# Minibinder design against a Parcubacteria HrcA domain

The target was the heat-inducible transcription repressor HrcA C-terminal domain-containing protein from the Parcubacteria group.

Target sequence: MLQERQKSILHAVIQEYIRTAHPVASKELARDSDWGLSPATIRSELLALDEEGFLEQPHTSAGRVPTDKGYRYFVDHLPADAGLTDSEEELLREAFAIHQADTFIRAFAQRVSKIAGAFVAAGMKREQALYKSGFAAILEEPEFADPERAREFGRLADVLDAEIHRVLPRNRAQGRTWIGAENPWREAQQYAITLVPWEHPRGFRGFISIVSPRRANYPKHQAIINLIRTTYDA

Starting binder sequence: QRYVSDKLFEKLYKKIKEDKEFYKEVKEYLEELVAAGKDEEEIESLLHELKIALSMNSIFPGMKGDEVEDVAKLLYKRYKKEVGL

Predicted starting complex, target first:
Amino acid sequence: MLQERQKSILHAVIQEYIRTAHPVASKELARDSDWGLSPATIRSELLALDEEGFLEQPHTSAGRVPTDKGYRYFVDHLPADAGLTDSEEELLREAFAIHQADTFIRAFAQRVSKIAGAFVAAGMKREQALYKSGFAAILEEPEFADPERAREFGRLADVLDAEIHRVLPRNRAQGRTWIGAENPWREAQQYAITLVPWEHPRGFRGFISIVSPRRANYPKHQAIINLIRTTYDA
Amino acid sequence: QRYVSDKLFEKLYKKIKEDKEFYKEVKEYLEELVAAGKDEEEIESLLHELKIALSMNSIFPGMKGDEVEDVAKLLYKRYKKEVGL
């Protein structure tokens, strides 16, 4: 169980790293917070979080970055109503008023991709065709400075295209976010994937997946899951 | 390689059975796995699908894919024993 101060520090590290893609140092946290803690005290707390497996150094003398465990803790302790503005929520809900399935899927995928800043693949259950959006946006992320990452993402996209229709839950499972090693696909180990089944008021059913580097906008992912759940009328 | 202890597996198995709708879904996969007989490709595909179905459930937050795969295999092994195989 983390102490309240450790929770606050962990949250700040994760939020800063998501924003900047730069490992977070104790001096930076001391300067930018109002905790009233010295850099030495913050450094001690970062070491404790590292020892408990929530943070790591990518190399000696680097600041700290979240582990998969760190991200999981962050996601599981998000406020229930965080992530979407009123206008973003309305934009997503308005898509469900679109009666034509293909038009709905395109509009919904585009809106989710824009709001999450991420790659999206969406489709109808048991249909092979996928609507994809946000390919350019994901490739602009700092992680793709390494061309092997782009090749890996291409392989992941192929695996999802081949498998996603066959592996959706047979009942009304709630949406789910997989982080790094949690992913059931080997190709996804460097990614966060949110997969959400949906049912349109007109009765057609499908799914949407949101794919980002592990440094994802998790509040928006969780808010999108929650929004879709409210339309599912469970 | 084994990632899930017997103690953890029994805890998870109990939680799976307590959710009657989820257990019905899991049991459908297990029935198909038994029906696949010795078809190794079909068995592998069904185990992969079961792994994904398990990982979608809130019982398994934060578990690694290898751990969930291990649970899927242990469920299949347990079910074969239960039906006399």

Binding was never measured; all structures and outcomes here are computational predictions.

## Helix 2 and the loop before helix 4

Introducing E21N was predicted to lower binding to the target sharply. Glu21, in the binder's helix 2, had only grazed target Asn171, and with the shorter, neutral asparagine the model could not place the binder reliably. So faint a contact did not explain the loss, although the negative charge may have mattered near target Arg170 and Arg172. The starting design remained the parent sequence.

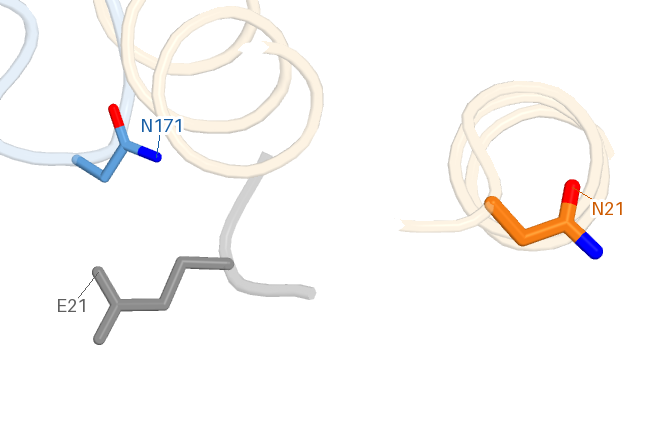
E21N overlaid on the parent's pose near target Asn171, with the old side chain gray, the new one orange and target residues blue. Here and below, any dashes link polar atoms that lie close in one sampled model; the text follows the consensus of the predictions, so the two can differ.

With S58D in place, the binder matched the parent sequence in the prediction. Neither serine nor aspartate made a lasting target contact from this loop position, which probably explained why the added charge was tolerated. Elsewhere, binder Glu21 settled against target Arg172 and binder Tyr29 formed a hydrogen bond to target Arg170, without net benefit. The mutation was not kept.

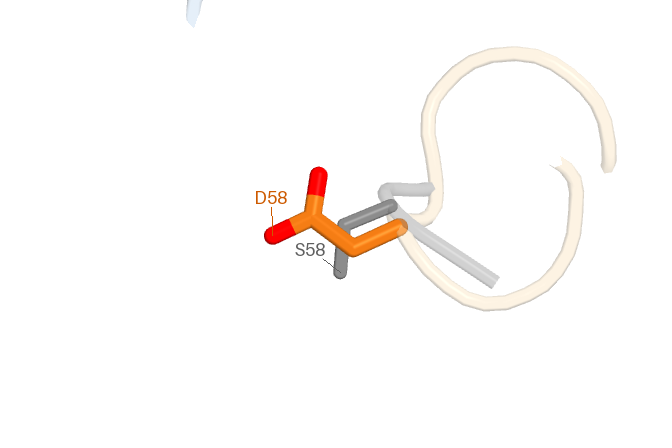
S58D, with no target residue near enough to show.

The E28Y/Y29D/K64Y variant was expected to bind the target much worse. In helix 2, Glu28 had formed a salt bridge with target Arg170 and Tyr29 had rested against the same arginine, while Lys64 in the loop had touched target Ala181. The candidate had no dependable binding position and was dropped. Disrupting the acidic and aromatic partners of Arg170 was a plausible cause, but the mutations were not tested separately.

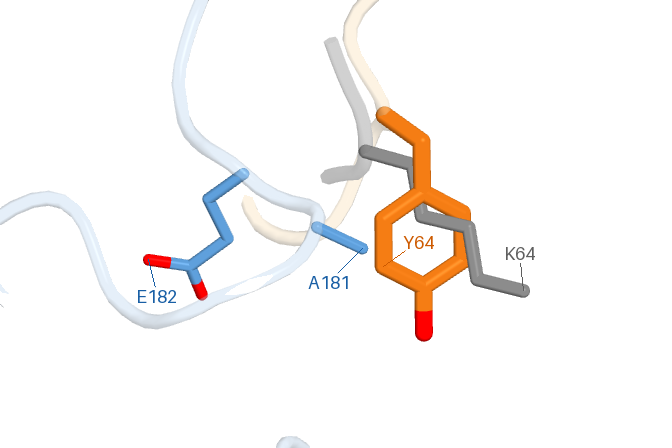
K64Y beside target Ala181 and Glu182.

Checked in silico, F60M with M63Y looked like a major downgrade. Loop residue Phe60 had hydrogen-bonded to target Arg176 through its backbone, and Met63 had just brushed target Glu182. Methionine could in principle make the same backbone bond, so the contacts did not explain why the modelled complex became uncertain. Moving the aromatic bulk may have reshaped the loop. Both mutations were discarded.

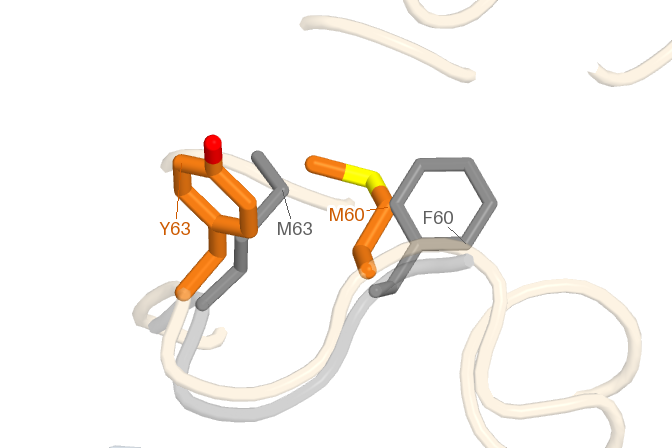
M63Y and F60M overlaid on the parent's pose, with no target residue in range.

Introducing F22K, F60M and G65A together was predicted to weaken binding greatly. Phe22 in helix 2 had no regular target contact, whereas the backbones of Phe60 and of Gly65, at the start of helix 4, had bonded to target Arg176 and Ala181, respectively. No trustworthy complex emerged, and the parent sequence stood. Lysine might have disturbed the binder's own packing, or alanine's methyl group might have crowded a close backbone approach. F60M was shared with the previous candidate but was never isolated.

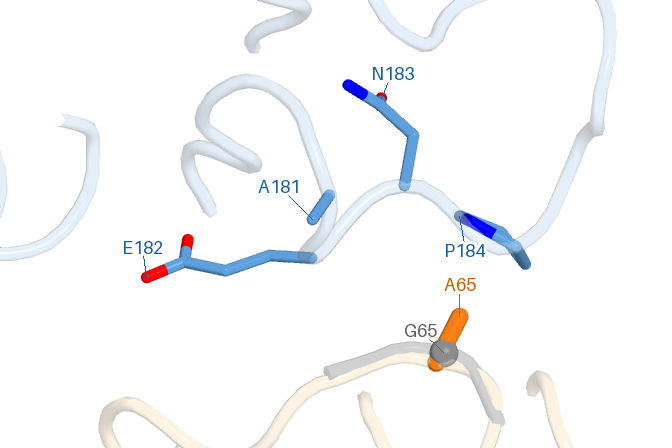
G65A overlaid on the parent's pose, with target Ala181, Glu182, Asn183 and Pro184.

## Helix 3 and its neighbors

With K51M in place, the binder fell far short of the parent sequence in the model. Lys51 in helix 3 had lain against target Pro184 and donated a hydrogen bond to its backbone. Methionine offered similar length without a polar tip, and the binder's placement became unreliable. This suggested that a nonpolar side chain suited the position poorly, without showing that the hydrogen bond itself was required. Lysine was retained.

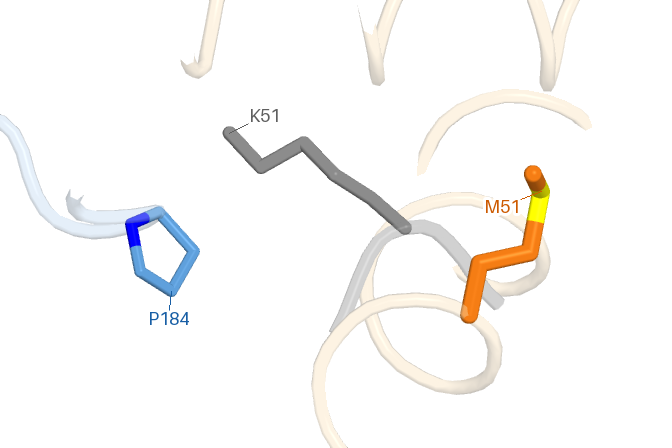
K51M overlaid on the parent's pose, next to target Pro184.

The E49D/K64T variant was predicted to bind the target better. In helix 3, Asp49 preserved the salt bridge that Glu49 had made with target Arg166 but gave up contact with target Val167. In the loop, Thr64 touched target Ala181 as lysine had. Binder Ile52 and Met56 also lost contact with target Trp185 and Pro169, respectively, so the contacts did not account for the gain. Shorter side chains may have done the same jobs with less flexibility to lose on binding. The pair entered the parent sequence.

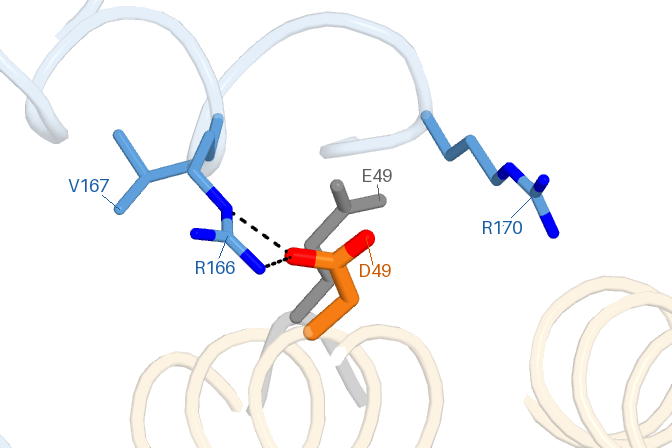
E49D with target Arg166, Val167 and Arg170.

Checked in silico, the combination of E25Q, Y29F and I52K appeared to be a severe downgrade. Glu25 and Tyr29 had both leaned on target Arg170, and Ile52 in helix 3 had nestled against target Val167 and Pro184. The model found no convincing arrangement for this candidate, which was rejected. Placing a charged lysine on that hydrophobic patch was a likely problem, though removing the charge at 25 or the hydroxyl at 29 could have contributed.

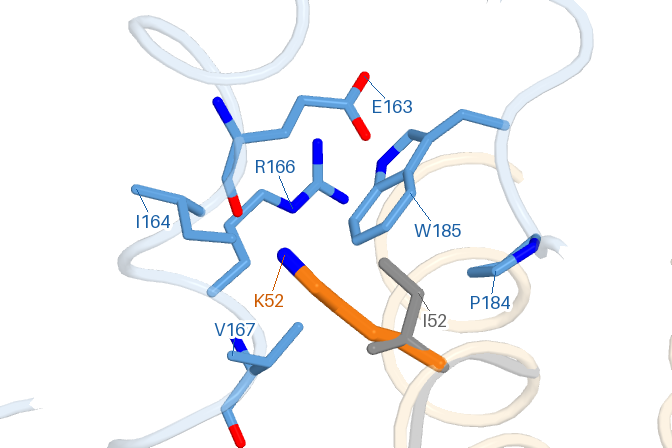
I52K overlaid on the parent's pose, among target residues including Val167, Pro184 and Trp185.

Introducing K51E, I52V and S55A was predicted to lower binding. Along helix 3, Glu51 still touched target Pro184 but could not donate lysine's hydrogen bond. Val52 kept the hydrophobic contacts and added target Trp185. Ala55 stayed against target Trp178 and kept the backbone bond to target Arg176, but lost serine's hydrogen bonding to the tryptophan. Binder Ser45 also stopped bonding to target Arg166. The thinner polar network may have caused the decline, and the candidate was set aside.

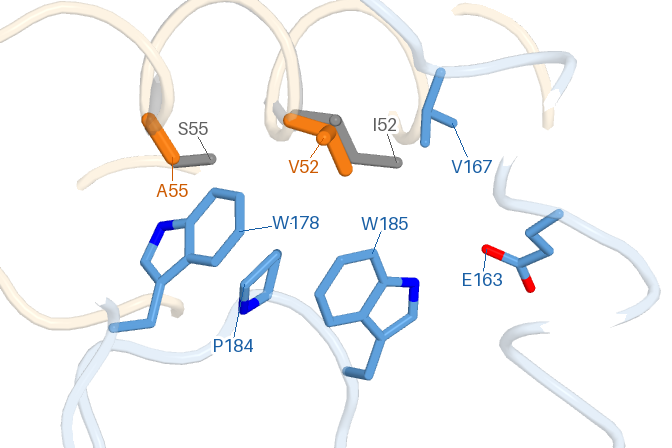
I52V and S55A among target Glu163, Val167, Trp178, Pro184 and Trp185.

With H48N and G62R in place, the modelled binder underperformed the parent sequence. Asn48 in helix 3 maintained histidine's hydrogen bond to target Glu163. Loop residue Gly62 had only skimmed the target, whereas Arg62 reached target Arg72 and formed a salt bridge with target Asp76. Binder Pro61 and Glu69 gained polar contacts with target Arg72 and Arg186, respectively, but binder Ser45 and Ser55 lost hydrogen bonds to target Arg166 and Trp178. The new contacts may have come at the expense of helix 3's fit. Neither mutation was kept.

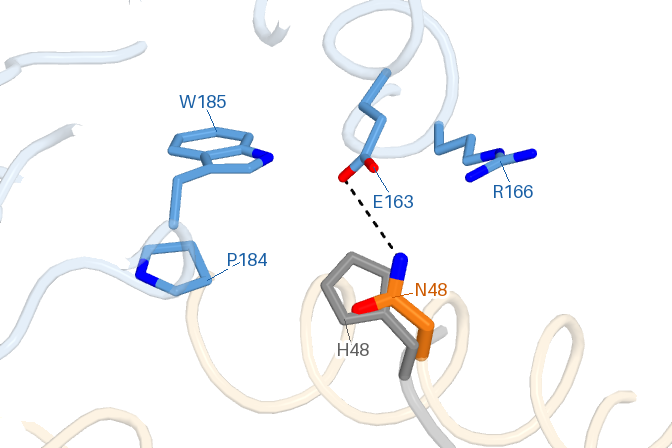
H48N near target Glu163, Arg166, Pro184 and Trp185.

The S45I/H48D variant was expected to bind far worse. In helix 3, Ser45 had hydrogen-bonded to target Arg166 and His48 to target Glu163. Isoleucine removed a hydroxyl, and aspartate put a negative charge next to the glutamate. Repulsion between the acids was a reasonable, unconfirmed explanation for the model's failure to settle on a complex. The parent sequence was unchanged.

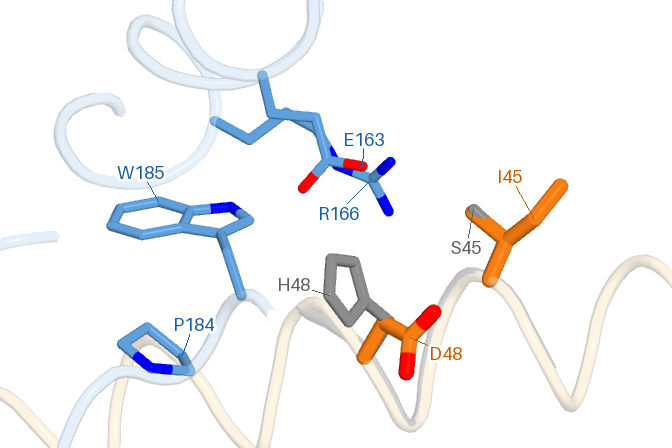
H48D and S45I overlaid on the parent's pose, with target Glu163, Arg166, Pro184 and Trp185.

Checked in silico, K51N looked like a wash. The shorter asparagine lost lysine's hydrogen bond and made only glancing contact with target Pro184. That bond therefore seemed dispensable, at least in this parent sequence, and its loss alone was unlikely to explain the K51M result. A polar side chain may have been enough. Lys51 stayed.

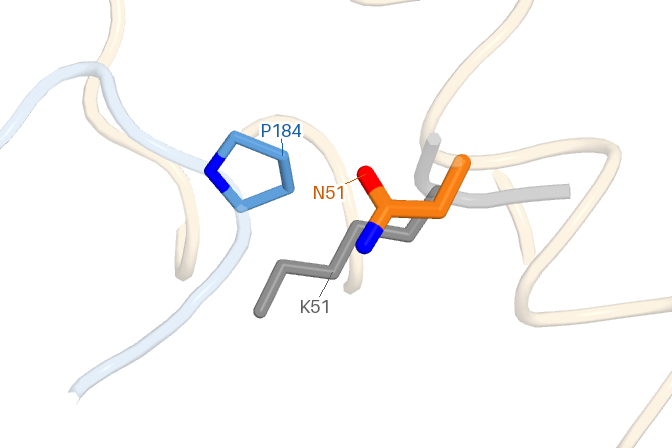
K51N beside target Pro184.

## The loop and its flanking helices

Introducing P61V was predicted to raise binding to the target. Pro61 had made only a marginal contact with target Asp76, whereas Val61 lay against target Arg72. Binder Asp49 also moved into closer contact with target Arg166, while binder Ser45 lost its hydrogen bond to that residue. Valine may have offered a better nonpolar surface for the hydrocarbon part of Arg72, or freed the loop from proline's constraint. This single mutation was carried forward.

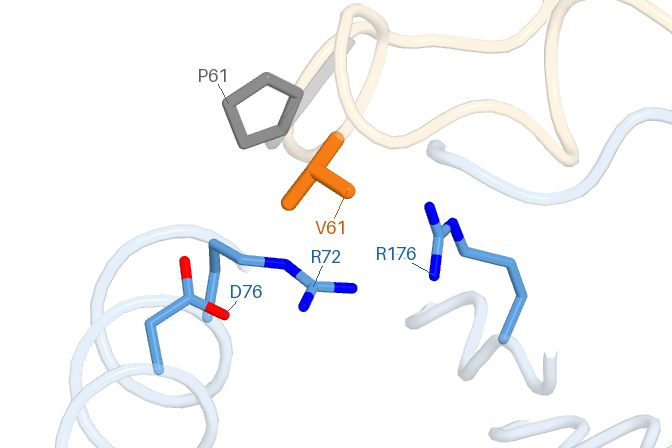
P61V with target Arg72, Asp76 and Arg176.

With E25I, H48Q and S58D in place, the binder outperformed the parent sequence in the prediction. Ile25 sat against target Asn171, where glutamate had touched target Arg170. Gln48 kept the hydrogen bond to target Glu163 and added another to the backbone of target Pro184, while Asp58 still had no steady partner. Binder Tyr29 gained a hydrogen bond to target Asn171, binder Asp49 reached target Val167, and binder Met56 traded target Leu195 for Leu168.

Glutamine's long, flexible amide seemed well suited to bridging separate stretches of the target. S58D alone had been neutral in an earlier parent sequence, which pointed toward the other two mutations without distinguishing them. All three were adopted.

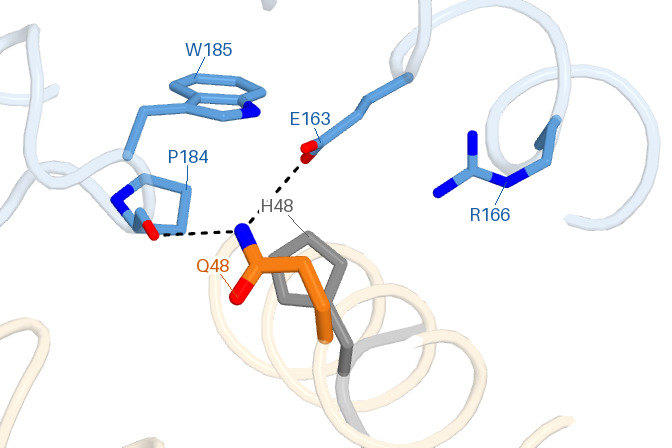
H48Q with target Glu163, Arg166, Pro184 and Trp185.

The I52R/G62W variant was predicted to bind much worse. Ile52 had fitted against target Val167, Pro184 and Trp185, and Gly62 had lightly touched target Arg72, Arg176 and Glu182. The binder now adopted a different pose, with Arg52 against target Ala101 and Met124 and forming salt bridges to target Asp102 and Glu127. Trp62 had no consistent contact. A charge on the hydrophobic patch, a bulky ring in the loop, or both may have displaced the binder. The candidate was discarded.

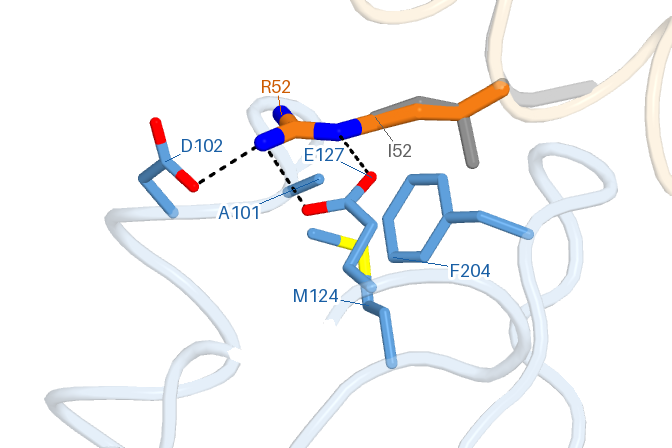
I52R with the old binder overlaid on the new pose, near target Ala101, Asp102, Met124, Glu127 and Phe204.

Checked in silico, E21K with F60L and V61A came out as a large downgrade. In this parent sequence, Glu21 had formed a salt bridge with target Arg172, Phe60 had grazed target Arg176, and Val61 had rested on target Arg72. The candidate could not be positioned with any certainty and was dropped. Charge reversal beside Arg172 fitted the earlier sensitivity to E21N, but the smaller loop side chains may also have been responsible.

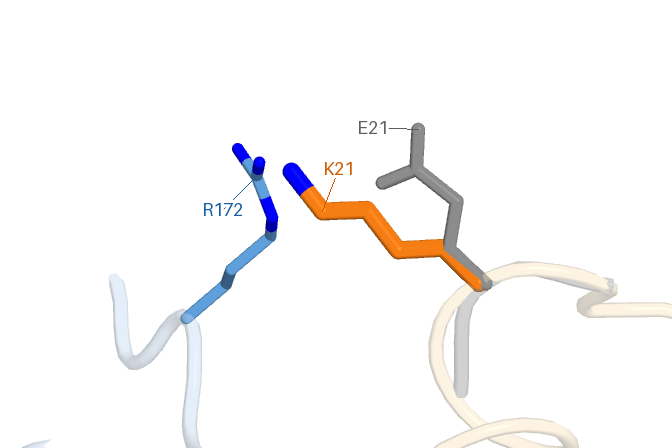
E21K overlaid on the parent's pose, near target Arg172.

Introducing I59T was predicted to leave binding intact. Neither isoleucine nor the smaller, more polar threonine engaged the target steadily from this loop position, consistent with the lack of effect. Ile59 was retained.

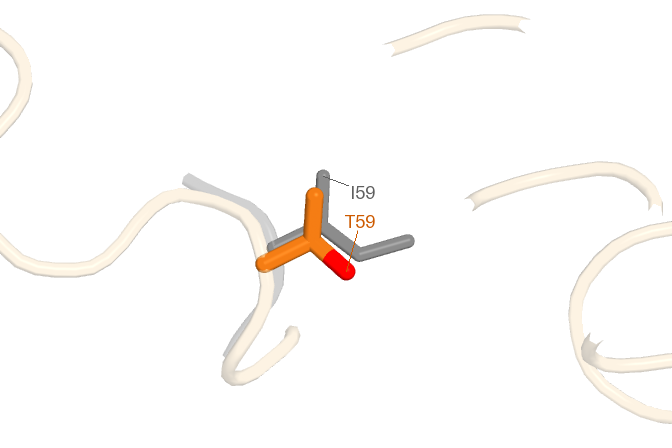
I59T, with no target residue close enough to appear.

## What the target wants from a binder

The best design carried E25I, H48Q, E49D, S58D, P61V and K64T. Its interface was modelled with confidence, and it was predicted to bind far better than the starting design.

Final binder sequence: QRYVSDKLFEKLYKKIKEDKEFYKIVKEYLEELVAAGKDEEEIESLLQDLKIALSMNDIFVGMTGDEVEDVAKLLYKRYKKEVGL

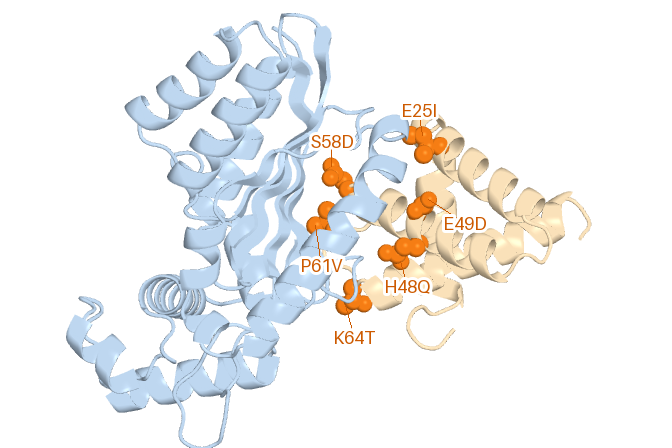
The final complex, with the target pale blue, the binder pale orange and the side chains that differ from the start as orange spheres.

The predictions favored acidic binder residues facing the target's arginines: Asp49 at Arg166, Glu28 and Glu32 at Arg170, and Glu21 at Arg172. Binder Tyr29 and Ile25 completed the helix 2 surface around target Arg170 and Asn171.

On helix 3, they favored a hydrophobic center, with Ile52 against target Val167, Pro184 and Trp185, and Met56 against target Val167, Leu168 and Trp178. Polar side chains bordered it: Gln48 bridging target Glu163 and Pro184, Ser55 bonding to target Trp178, and lysine or asparagine at 51. In the loop, Val61 suited target Arg72, while Thr64 and the following Gly65 met target Ala181. Binder positions 58 and 59 tolerated the polar replacements tried.

The clearest predicted liabilities were asparagine at binder position 21 and methionine at 51, each tested alone. On weaker evidence from combined mutations, the predictions also favored avoiding positive charge at 21 or 52, an acid at 48, large side chains at 62, and replacement of Tyr29 or Phe60.